The surface that this nanobody covered was a patch of β-strands and the loops around them, with hydrophobic and aromatic side chains along the strands and several charged ones nearby. It belonged to the YcgL domain-containing protein BN874_830011, from Gammaproteobacteria. Every structure and every effect on binding described here was predicted by computer, not measured.

Target sequence: MQCAIYKSRRKQDTYLYLATKDDFSHIPDPLLKLIGEPVHVMDLDLSPERKLAREDVAEVLRNLRERGWHLQMPRQDDPLAIRH

Starting nanobody: EVQLVESGGGLVQPGGSLRLSCAASGFTLSSYITYWVRQAPGKGLEWVSEISPSTGSTKYPQSVRGRFTISRDNAKNTLYLQMNSLRPEDTAVYYCAKGPGDVGIIVLNDPNLVRGQGTLVTVSS

Computed backbone of the complex, before any changes:
């Protein structure tokens, strides 16, 4: 499955995956406000056997098929992240 | 030619510490997100740390958080992994890897992944 990946200008280390390149029509307005106008940084061909470092590829593929987008956010070096 | 060479692996007892080094050539560490990944015997590759070139921000999975520290020396173009409180389940070949840029997305099992040949860490009594 091809997807296009965009980097947020507002949120550090935040990436939006789109099932259709440049199609932001399925993105909820609160999410667009959060990430701003993201910049295309790469295209990626994903399949169930590929392994992403920080994301579960099965979850990414499910989100791309079902809603057309997936959000990757920092989880682990945020000092305010849930620790327990 | 881009090249990464890991060193510093060895045999250590549970609770011990090791410091791994990764000498990089053909690119500058200050321009790319770089990673430590590991492969335990009979297992797939697992991401264990990441460092951002622009912010210096570091990231770790829960399995190593608080025990492992990634760092870099831009003058020596060398990446480090300080491993403390080592456990038998940390036994693996450790690789450093270069990302596609200042982009925090990497496919661990991509045959074109830029990484070294690895250094073996064995944690055993």
């Amino acid at each position: 499955m091809q997807c296009a990946i965009y980097k947020s200008r507002r949120k550090q280390d935040t990436y939006l995956y789109l099932a259709t390149k440049d199609d932001f029509s399925h993105i909820p307005d609160p999410l667009l406000k959060l990430i701003g106008e993201p910049v295309h940084v790469m295209d990626l061909d994903l399949s169930p056997e590929r392994k992403l470092a920080r994301e579960d590829v099965a979850e990414v593929l499910r989100n791309l098929r079902e809603r057309g987008w997936h959000l990757q956010m920092p989880r682990q070096d945020d000092p305010l992240a849930i620790r327990h | 030619e881009v090249q990464l060479v890991e060193s510093g692996g060895g045999l250590v007892q549970p609770g011990g510490s090791l410091r791994l080094s990764c000498a990089a050539s053909g690119f500058t560490l200050s321009s790319y997100i770089t990673y430590w990944v590991r492969q335990a015997p009979g297992k797939g590759l697992e991401w264990v740390s990441e460092i951002s070139p622009s912010t210096g921000s570091t990231k770790y999975p829960q399995s190593v958080r608080g025990r492992f520290t990634i760092s870099r020396d831009n003058a020596k173009n060398t990446l480090y992994l300080q491993m403390n409180s080592l456990r038998p389940e940390d036994t693996a070949v450790y690789y450093c890897a270069k990302g596609p840029g200042d982009v925090g997305i990497i496919v661990l099992n991509d045959p074109n992944l830029v990484r070294g040949q690895g250094t073996l860490v064995t944690v055993s009594s």

Residues are numbered sequentially along each chain, not by an antibody scheme. At the start, the binder's CDR3 loop, from Asp102 to Asp110, lay across the target's strands and alongside its Glu49 to Ala53 loop segment, while CDR2 met the target's Asp13 and Arg54. Each mutant was built on the current lead, the best design so far, and compared with it.

Ser57Gly, in the binder's CDR2, ranked about the same as the starting design. Neither serine nor glycine held a lasting contact with the target, so removing the side chain apparently cost little. The swap was not kept.

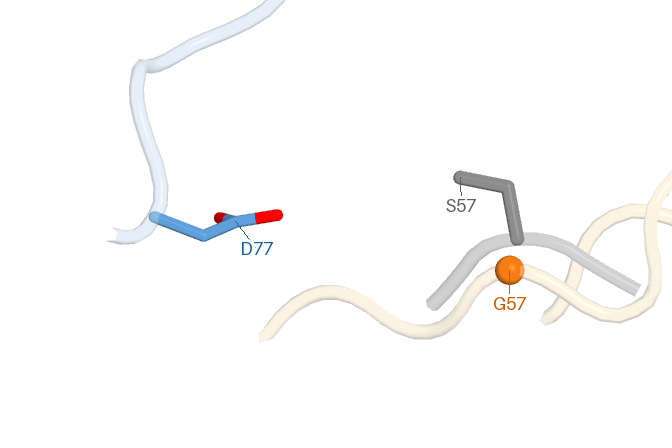
Ser57Gly near target Asp77, with the old side chain in gray, the new residue in orange and the target in blue. Only one of the repeated predictions is pictured each time, with dashes for its possible hydrogen bonds; the text counts only contacts that most of the models share.

With Asp102Phe, in CDR3, computed binding went down. The aspartate had held the target's Lys7 through both a salt bridge and a hydrogen bond from its own backbone. Phenylalanine lost both and only grazed target Tyr15, probably a poor exchange for a polar link to a positive side chain.

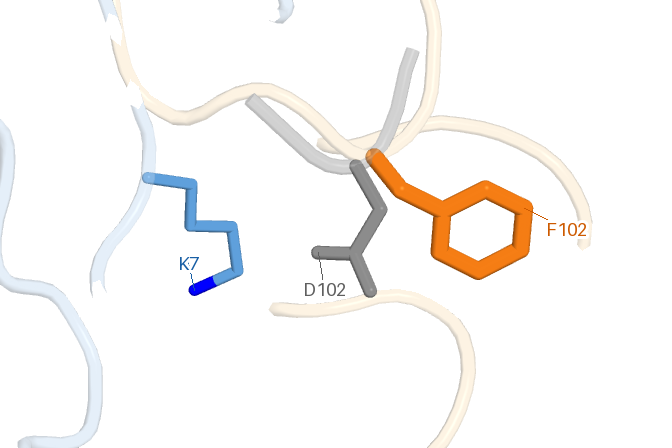
Asp102Phe beside target Lys7.

Lys59His/Gly104Trp ranked far worse. In CDR2, histidine stayed against target Arg54 but gave up the lysine's salt bridge to target Asp13. In CDR3, tryptophan preserved the glycine's backbone hydrogen bonds to the target's Tyr15 and Gln72 while pressing against Asp13, Tyr15 and Arg54. Crowding by the large ring or the lost charge pair could have been responsible, and this mutant could not separate them.

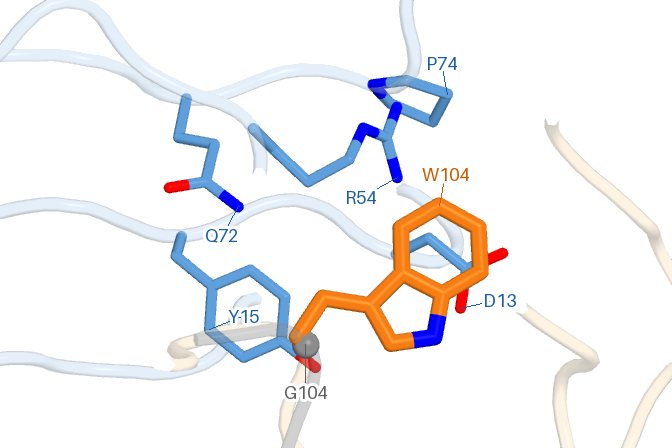
Gly104Trp among target Asp13, Tyr15, Arg54, Gln72 and Pro74.

The CDR3 swap Asn109Trp was predicted to diminish binding sharply. Asparagine had hydrogen-bonded to the target's backbone at Glu49 and Lys51 and rested against Arg50, whereas tryptophan could not be placed reliably. A compact amide suits an exposed stretch of backbone, and a bulky indole probably could not reproduce that fit.

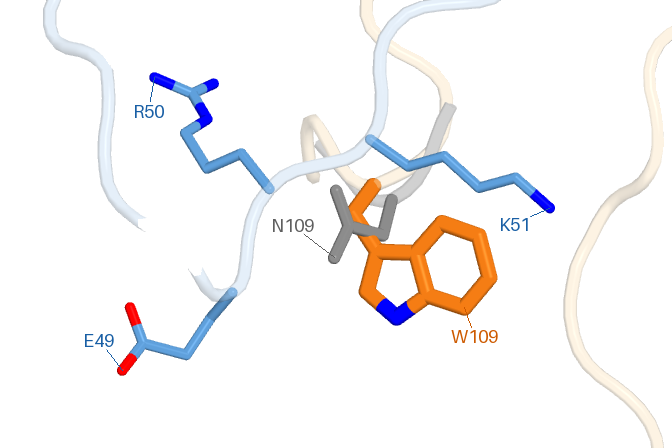
Asn109Trp alongside target Glu49, Arg50 and Lys51.

Leu29Phe/Ile105Val ranked better and became the current lead. Binder position 29, in CDR1, had no stable contact with the target before or after. In CDR3, the smaller valine touched the same hydrophobic cluster as isoleucine had: the target's Ile5, Tyr15, Tyr17 and Met42. Binder Lys59 also picked up a contact with target Pro74. These contacts did not clearly explain the gain, and neither swap could be credited alone.

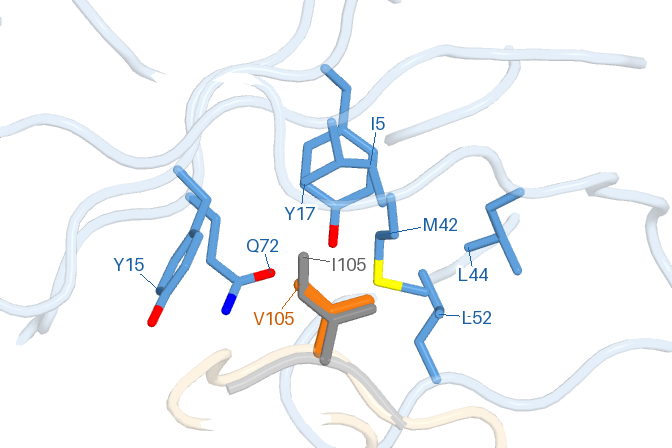
Ile105Val with target residues including Ile5, Tyr15, Tyr17 and Met42.

Computed binding fell with Val105Ile/Asn109Asp. The restored isoleucine met the target's Ile5, Tyr15 and Met42 but missed Tyr17. The new aspartate formed a salt bridge with target Arg50 and kept the hydrogen bond to the target's backbone at Lys51, but lost the one at Glu49. Meanwhile, binder Val107 and Asp110 both let go of Arg50. The added charge may simply have displaced an existing salt bridge, though either swap could have caused the drop.

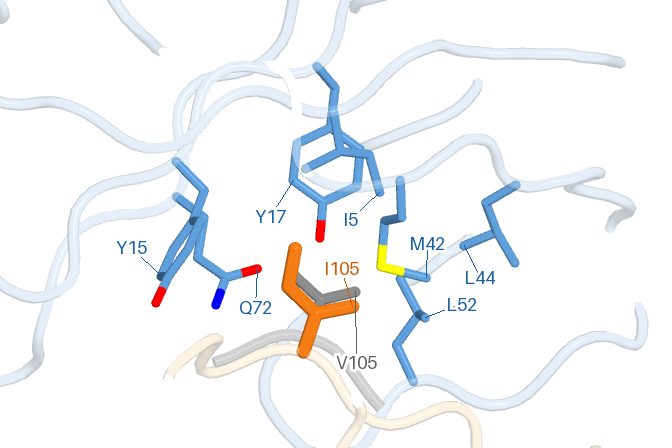
Val105Ile with target residues including Ile5, Tyr15, Tyr17 and Met42.

Ser52Tyr, in CDR2, ranked far worse than the current lead. The serine had no regular partner on the target, while tyrosine lay against the target's Asp13 and hydrogen-bonded to both Asp13 and Arg54. Binder Lys59 lost touch with target Pro74. The new bonds looked attractive, but the ring may have disturbed a charged region that binder Glu50 and Lys59 already served.

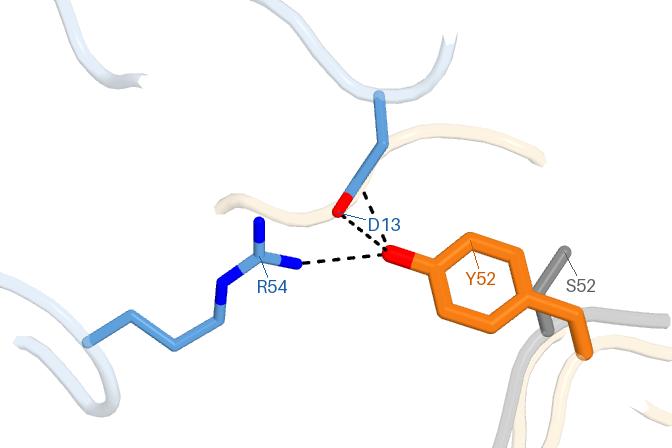
Ser52Tyr next to target Asp13 and Arg54.

Asp102Glu left computed binding essentially unchanged, and the lead kept its aspartate. The longer glutamate retained the backbone hydrogen bond to target Lys7 without the salt bridge, and the contact between binder Lys59 and target Pro74 disappeared. Set beside the phenylalanine result, this suggested that the hydrogen bond, or a negative charge nearby, mattered more than the salt bridge itself.

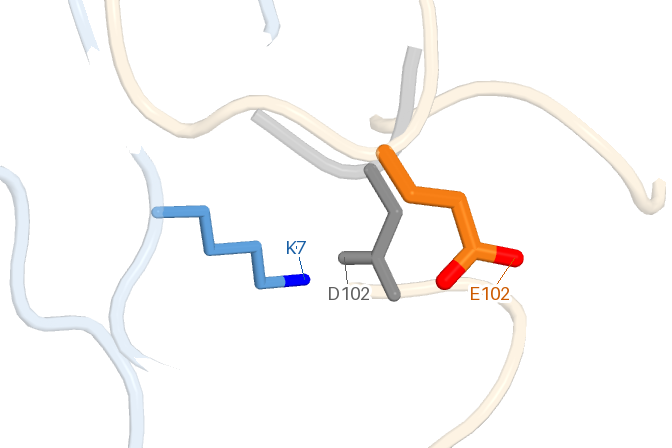
Asp102Glu beside target Lys7.

Ser57Ala ranked level with the current lead and was not carried forward. Alanine brushed target Arg83, where serine had made no persistent contact, and binder Lys59 shifted from the target's Pro74 to its Arg54. Such a light touch from a methyl group seemed to count for little.

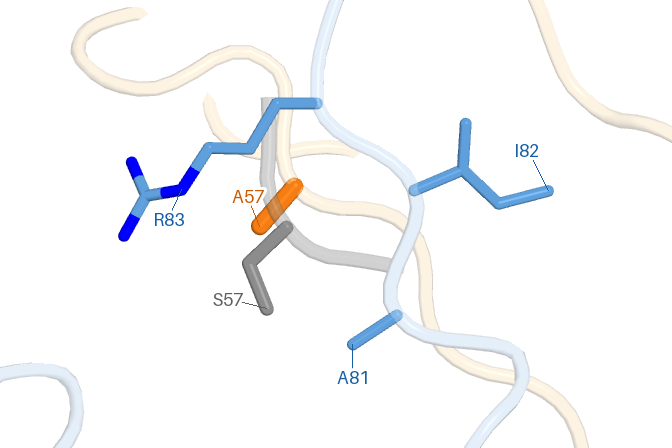
Ser57Ala near target Ala81, Ile82 and Arg83.

Lys59Tyr was predicted to boost binding, and it joined the lead. Lysine had touched the target's Asp13 and Pro74, forming a salt bridge with the aspartate. Tyrosine gave up that bridge but spread across Asp13, Arg54, Pro74 and Gln76, and binder Ser57 gained a hydrogen bond to target Gln12. Broad coverage by a flat ring appeared to be worth more here than the charge pair. The smaller histidine, tried earlier alongside another swap, had reached only Arg54.

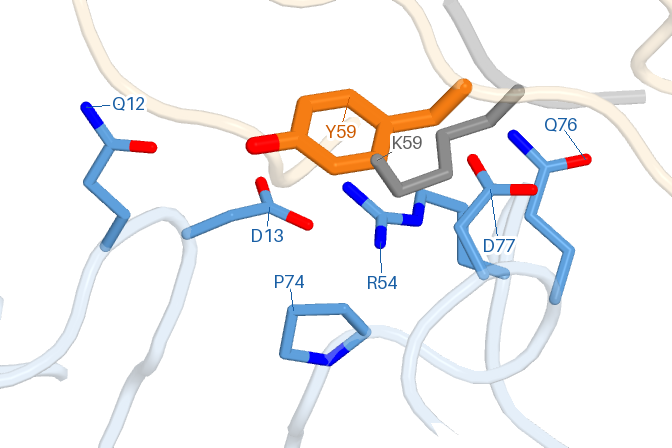
Lys59Tyr with target residues including Asp13, Arg54, Pro74 and Gln76.

With Ser57Asp, the design ranked worse. The serine's newly acquired hydrogen bond to target Gln12 dwindled to a glancing contact, although binder Val105 gained contact with target Tyr17. Glycine and alanine had been tolerated in earlier leads, so the cost may have come from losing this new bond or from bringing a negative charge near target Asp13.

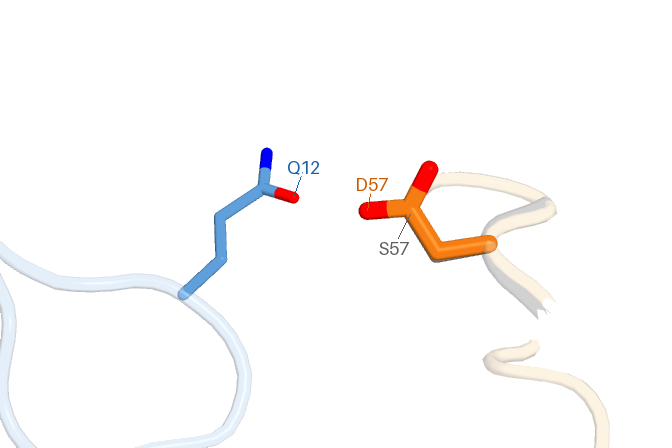
Ser57Asp beside target Gln12.

Ser52Tyr/Gly104Pro lowered computed binding. Tyrosine leaned on the target's Asp13 and Tyr15 and hydrogen-bonded to Arg54. Proline touched target Tyr15 but lost the backbone hydrogen bond to it, keeping the one to Gln72. Binder Asp102 also lost its hydrogen bond to target Lys7, and binder Val105 its contact with Tyr15. New links from binder Ser57 to target Asp13 and from binder Arg65 to target Asp77 apparently did not compensate, though the blame could not be divided between the swaps.

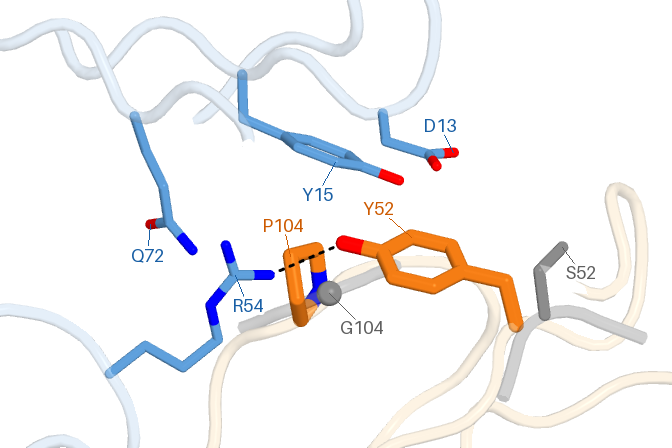
Ser52Tyr/Gly104Pro with target Asp13, Tyr15, Arg54 and Gln72.

For Leu108Tyr, in CDR3, computed binding went up, making this mutant the current lead. Tyrosine kept the leucine's backbone-to-backbone hydrogen bond with target Lys51 and its contacts with Lys51 and Ala53, and it also reached target Leu52. Binder Val105 gained contact with target Tyr17, while hydrogen bonds from binder Leu45 to target Lys51 and from binder Ser57 to target Gln12 dropped out. Fuller coverage of the target loop plausibly helped, as perhaps did the end of a close approach between two negative charges, binder Glu50 and target Asp13.

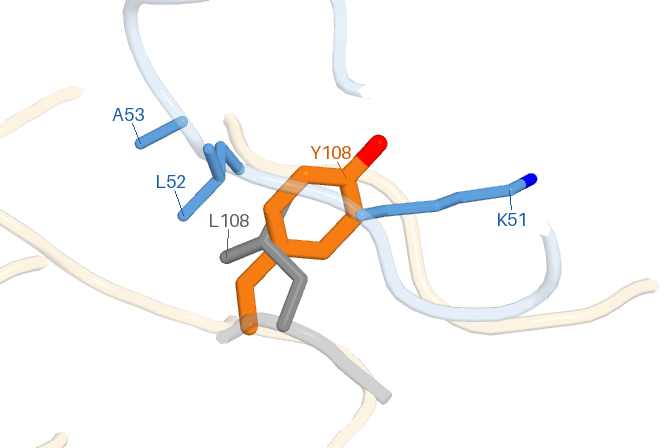
Leu108Tyr alongside target Lys51, Leu52 and Ala53.

Gly104Pro on its own ranked worse. Proline sat against the target's Tyr15 and Arg54 and still bonded to Gln72, but the hydrogen bond to Tyr15 vanished again, consistent with proline's lack of a backbone NH. Binder Asp102 lost both its links to target Lys7, and binder Thr55 left target Gln12, although binder Val105 reached target Ile5. The rigid ring probably distorted the neighboring stretch of CDR3.

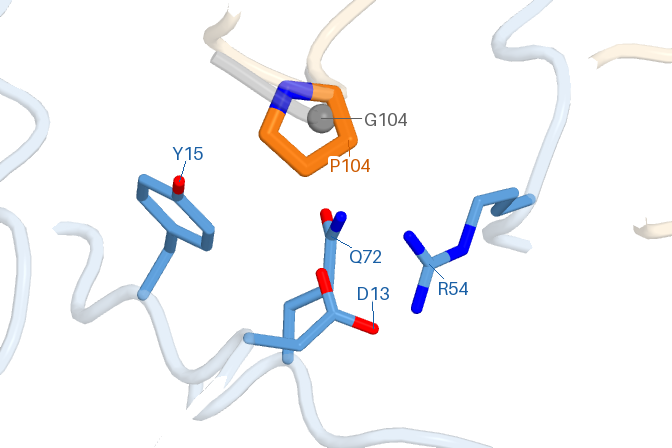
Gly104Pro among target Asp13, Tyr15, Arg54 and Gln72.

Ser52Tyr, now in a lead carrying Tyr59 and Tyr108, was predicted to diminish binding. Serine had only skimmed target Asp13, whereas tyrosine settled against it and hydrogen-bonded to target Arg54. Binder Glu50, however, lost its salt bridge to that arginine. As before, the large side chain seemed to make its contacts at a neighbor's expense.

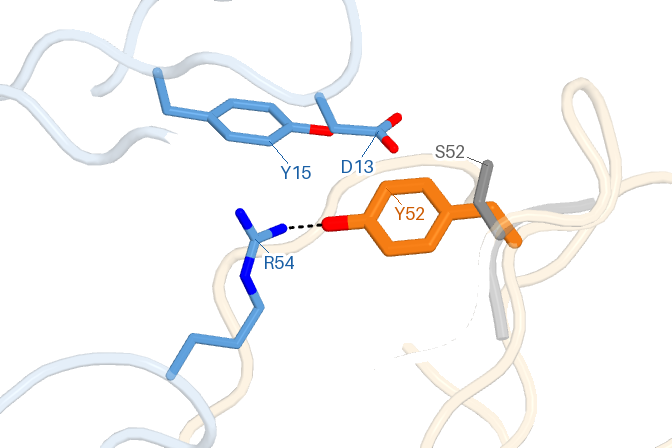
Ser52Tyr next to target Asp13, Tyr15 and Arg54.

Asp102Leu ranked worse than the current lead. Like phenylalanine, leucine surrendered the salt bridge and backbone hydrogen bond to target Lys7 and scarcely reached target Tyr15. Binder Val105 gained contact with target Ile5, evidently not enough to offset this. The result reinforced the inference that an acidic residue suited this spot better than a hydrophobic one.

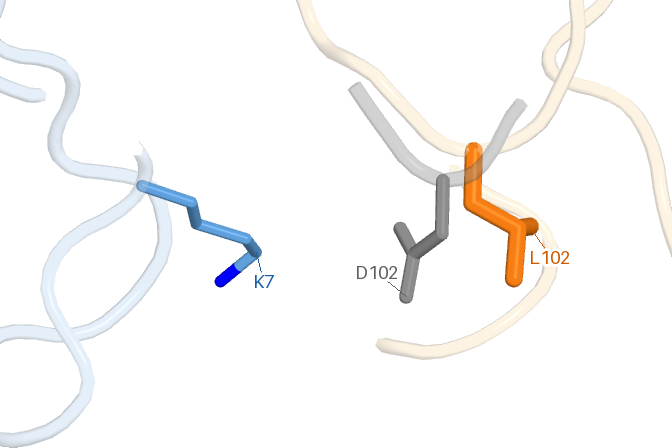
Asp102Leu beside target Lys7.

With Gly104Leu/Val107Tyr, computed binding dropped steeply. Glycine had bonded through its backbone to the target's Tyr15 and Gln72, and valine had nestled against the target's Leu44 and Arg50. Neither replacement could be positioned with confidence. Both added bulk to CDR3, so crowding was a reasonable guess, but there were no dependable contacts to show which swap did the damage.

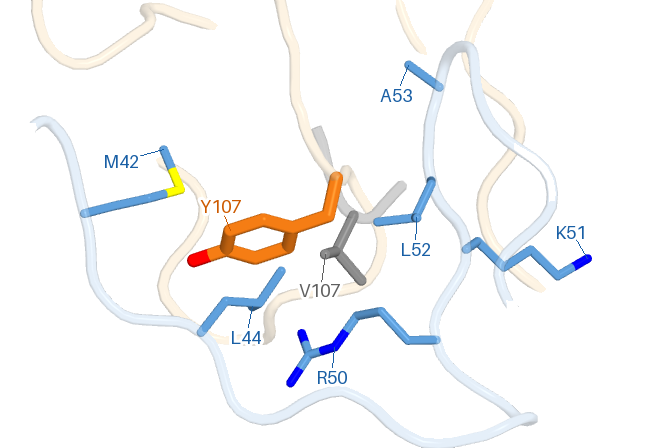
Val107Tyr with target residues including Met42, Leu44 and Arg50.

The best design overall carried Leu29Phe/Lys59Tyr/Ile105Val/Leu108Tyr. It ranked far better than the starting nanobody, and its interface was predicted with confidence.

Final nanobody: EVQLVESGGGLVQPGGSLRLSCAASGFTFSSYITYWVRQAPGKGLEWVSEISPSTGSTYYPQSVRGRFTISRDNAKNTLYLQMNSLRPEDTAVYYCAKGPGDVGVIVYNDPNLVRGQGTLVTVSS

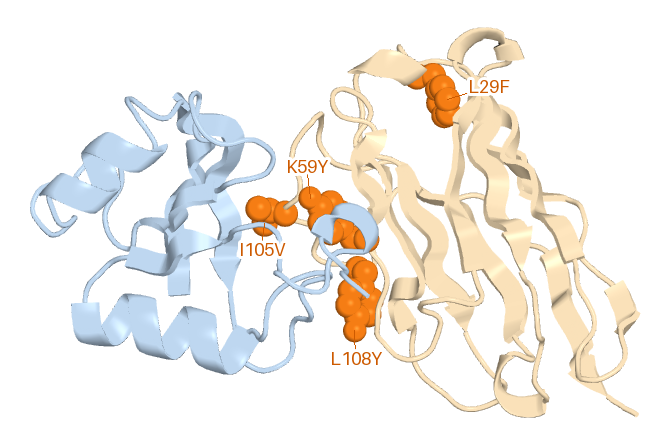
The whole final complex, with the target in pale blue, the binder in pale orange and the side chains that differ from the start as orange spheres.

The predictions favored a binder whose CDR3 followed the target closely, often through backbone hydrogen bonds. That meant an acidic residue at binder position 102 facing target Lys7, and glycine at 104 bonding to target Tyr15 and Gln72. Compact hydrophobic side chains at binder positions 103, 105 and 107 covered the target's strands, although Val105 was never tested apart from Phe29. The backbones of binder residues 106 and 108 paired with target Ala53 and Lys51, while binder Asn109 and Asp110 held the same loop around target Arg50.

Tyrosine improved predicted binding at binder positions 59 and 108, where it widened an existing contact. Around target Asp13 and Arg54, the favored arrangement combined the binder's Tyr59 with its Trp47 and Glu50, a small residue at 52 and a small, uncharged one at 57. The changes to avoid, by these predictions, were hydrophobic residues at binder position 102, tyrosine at 52, aspartate at 57, tryptophan at 109, and proline or probably any bulky residue at 104. Extra contacts tended to pay off only when the polar links along CDR3 and around target Arg54 stayed in place.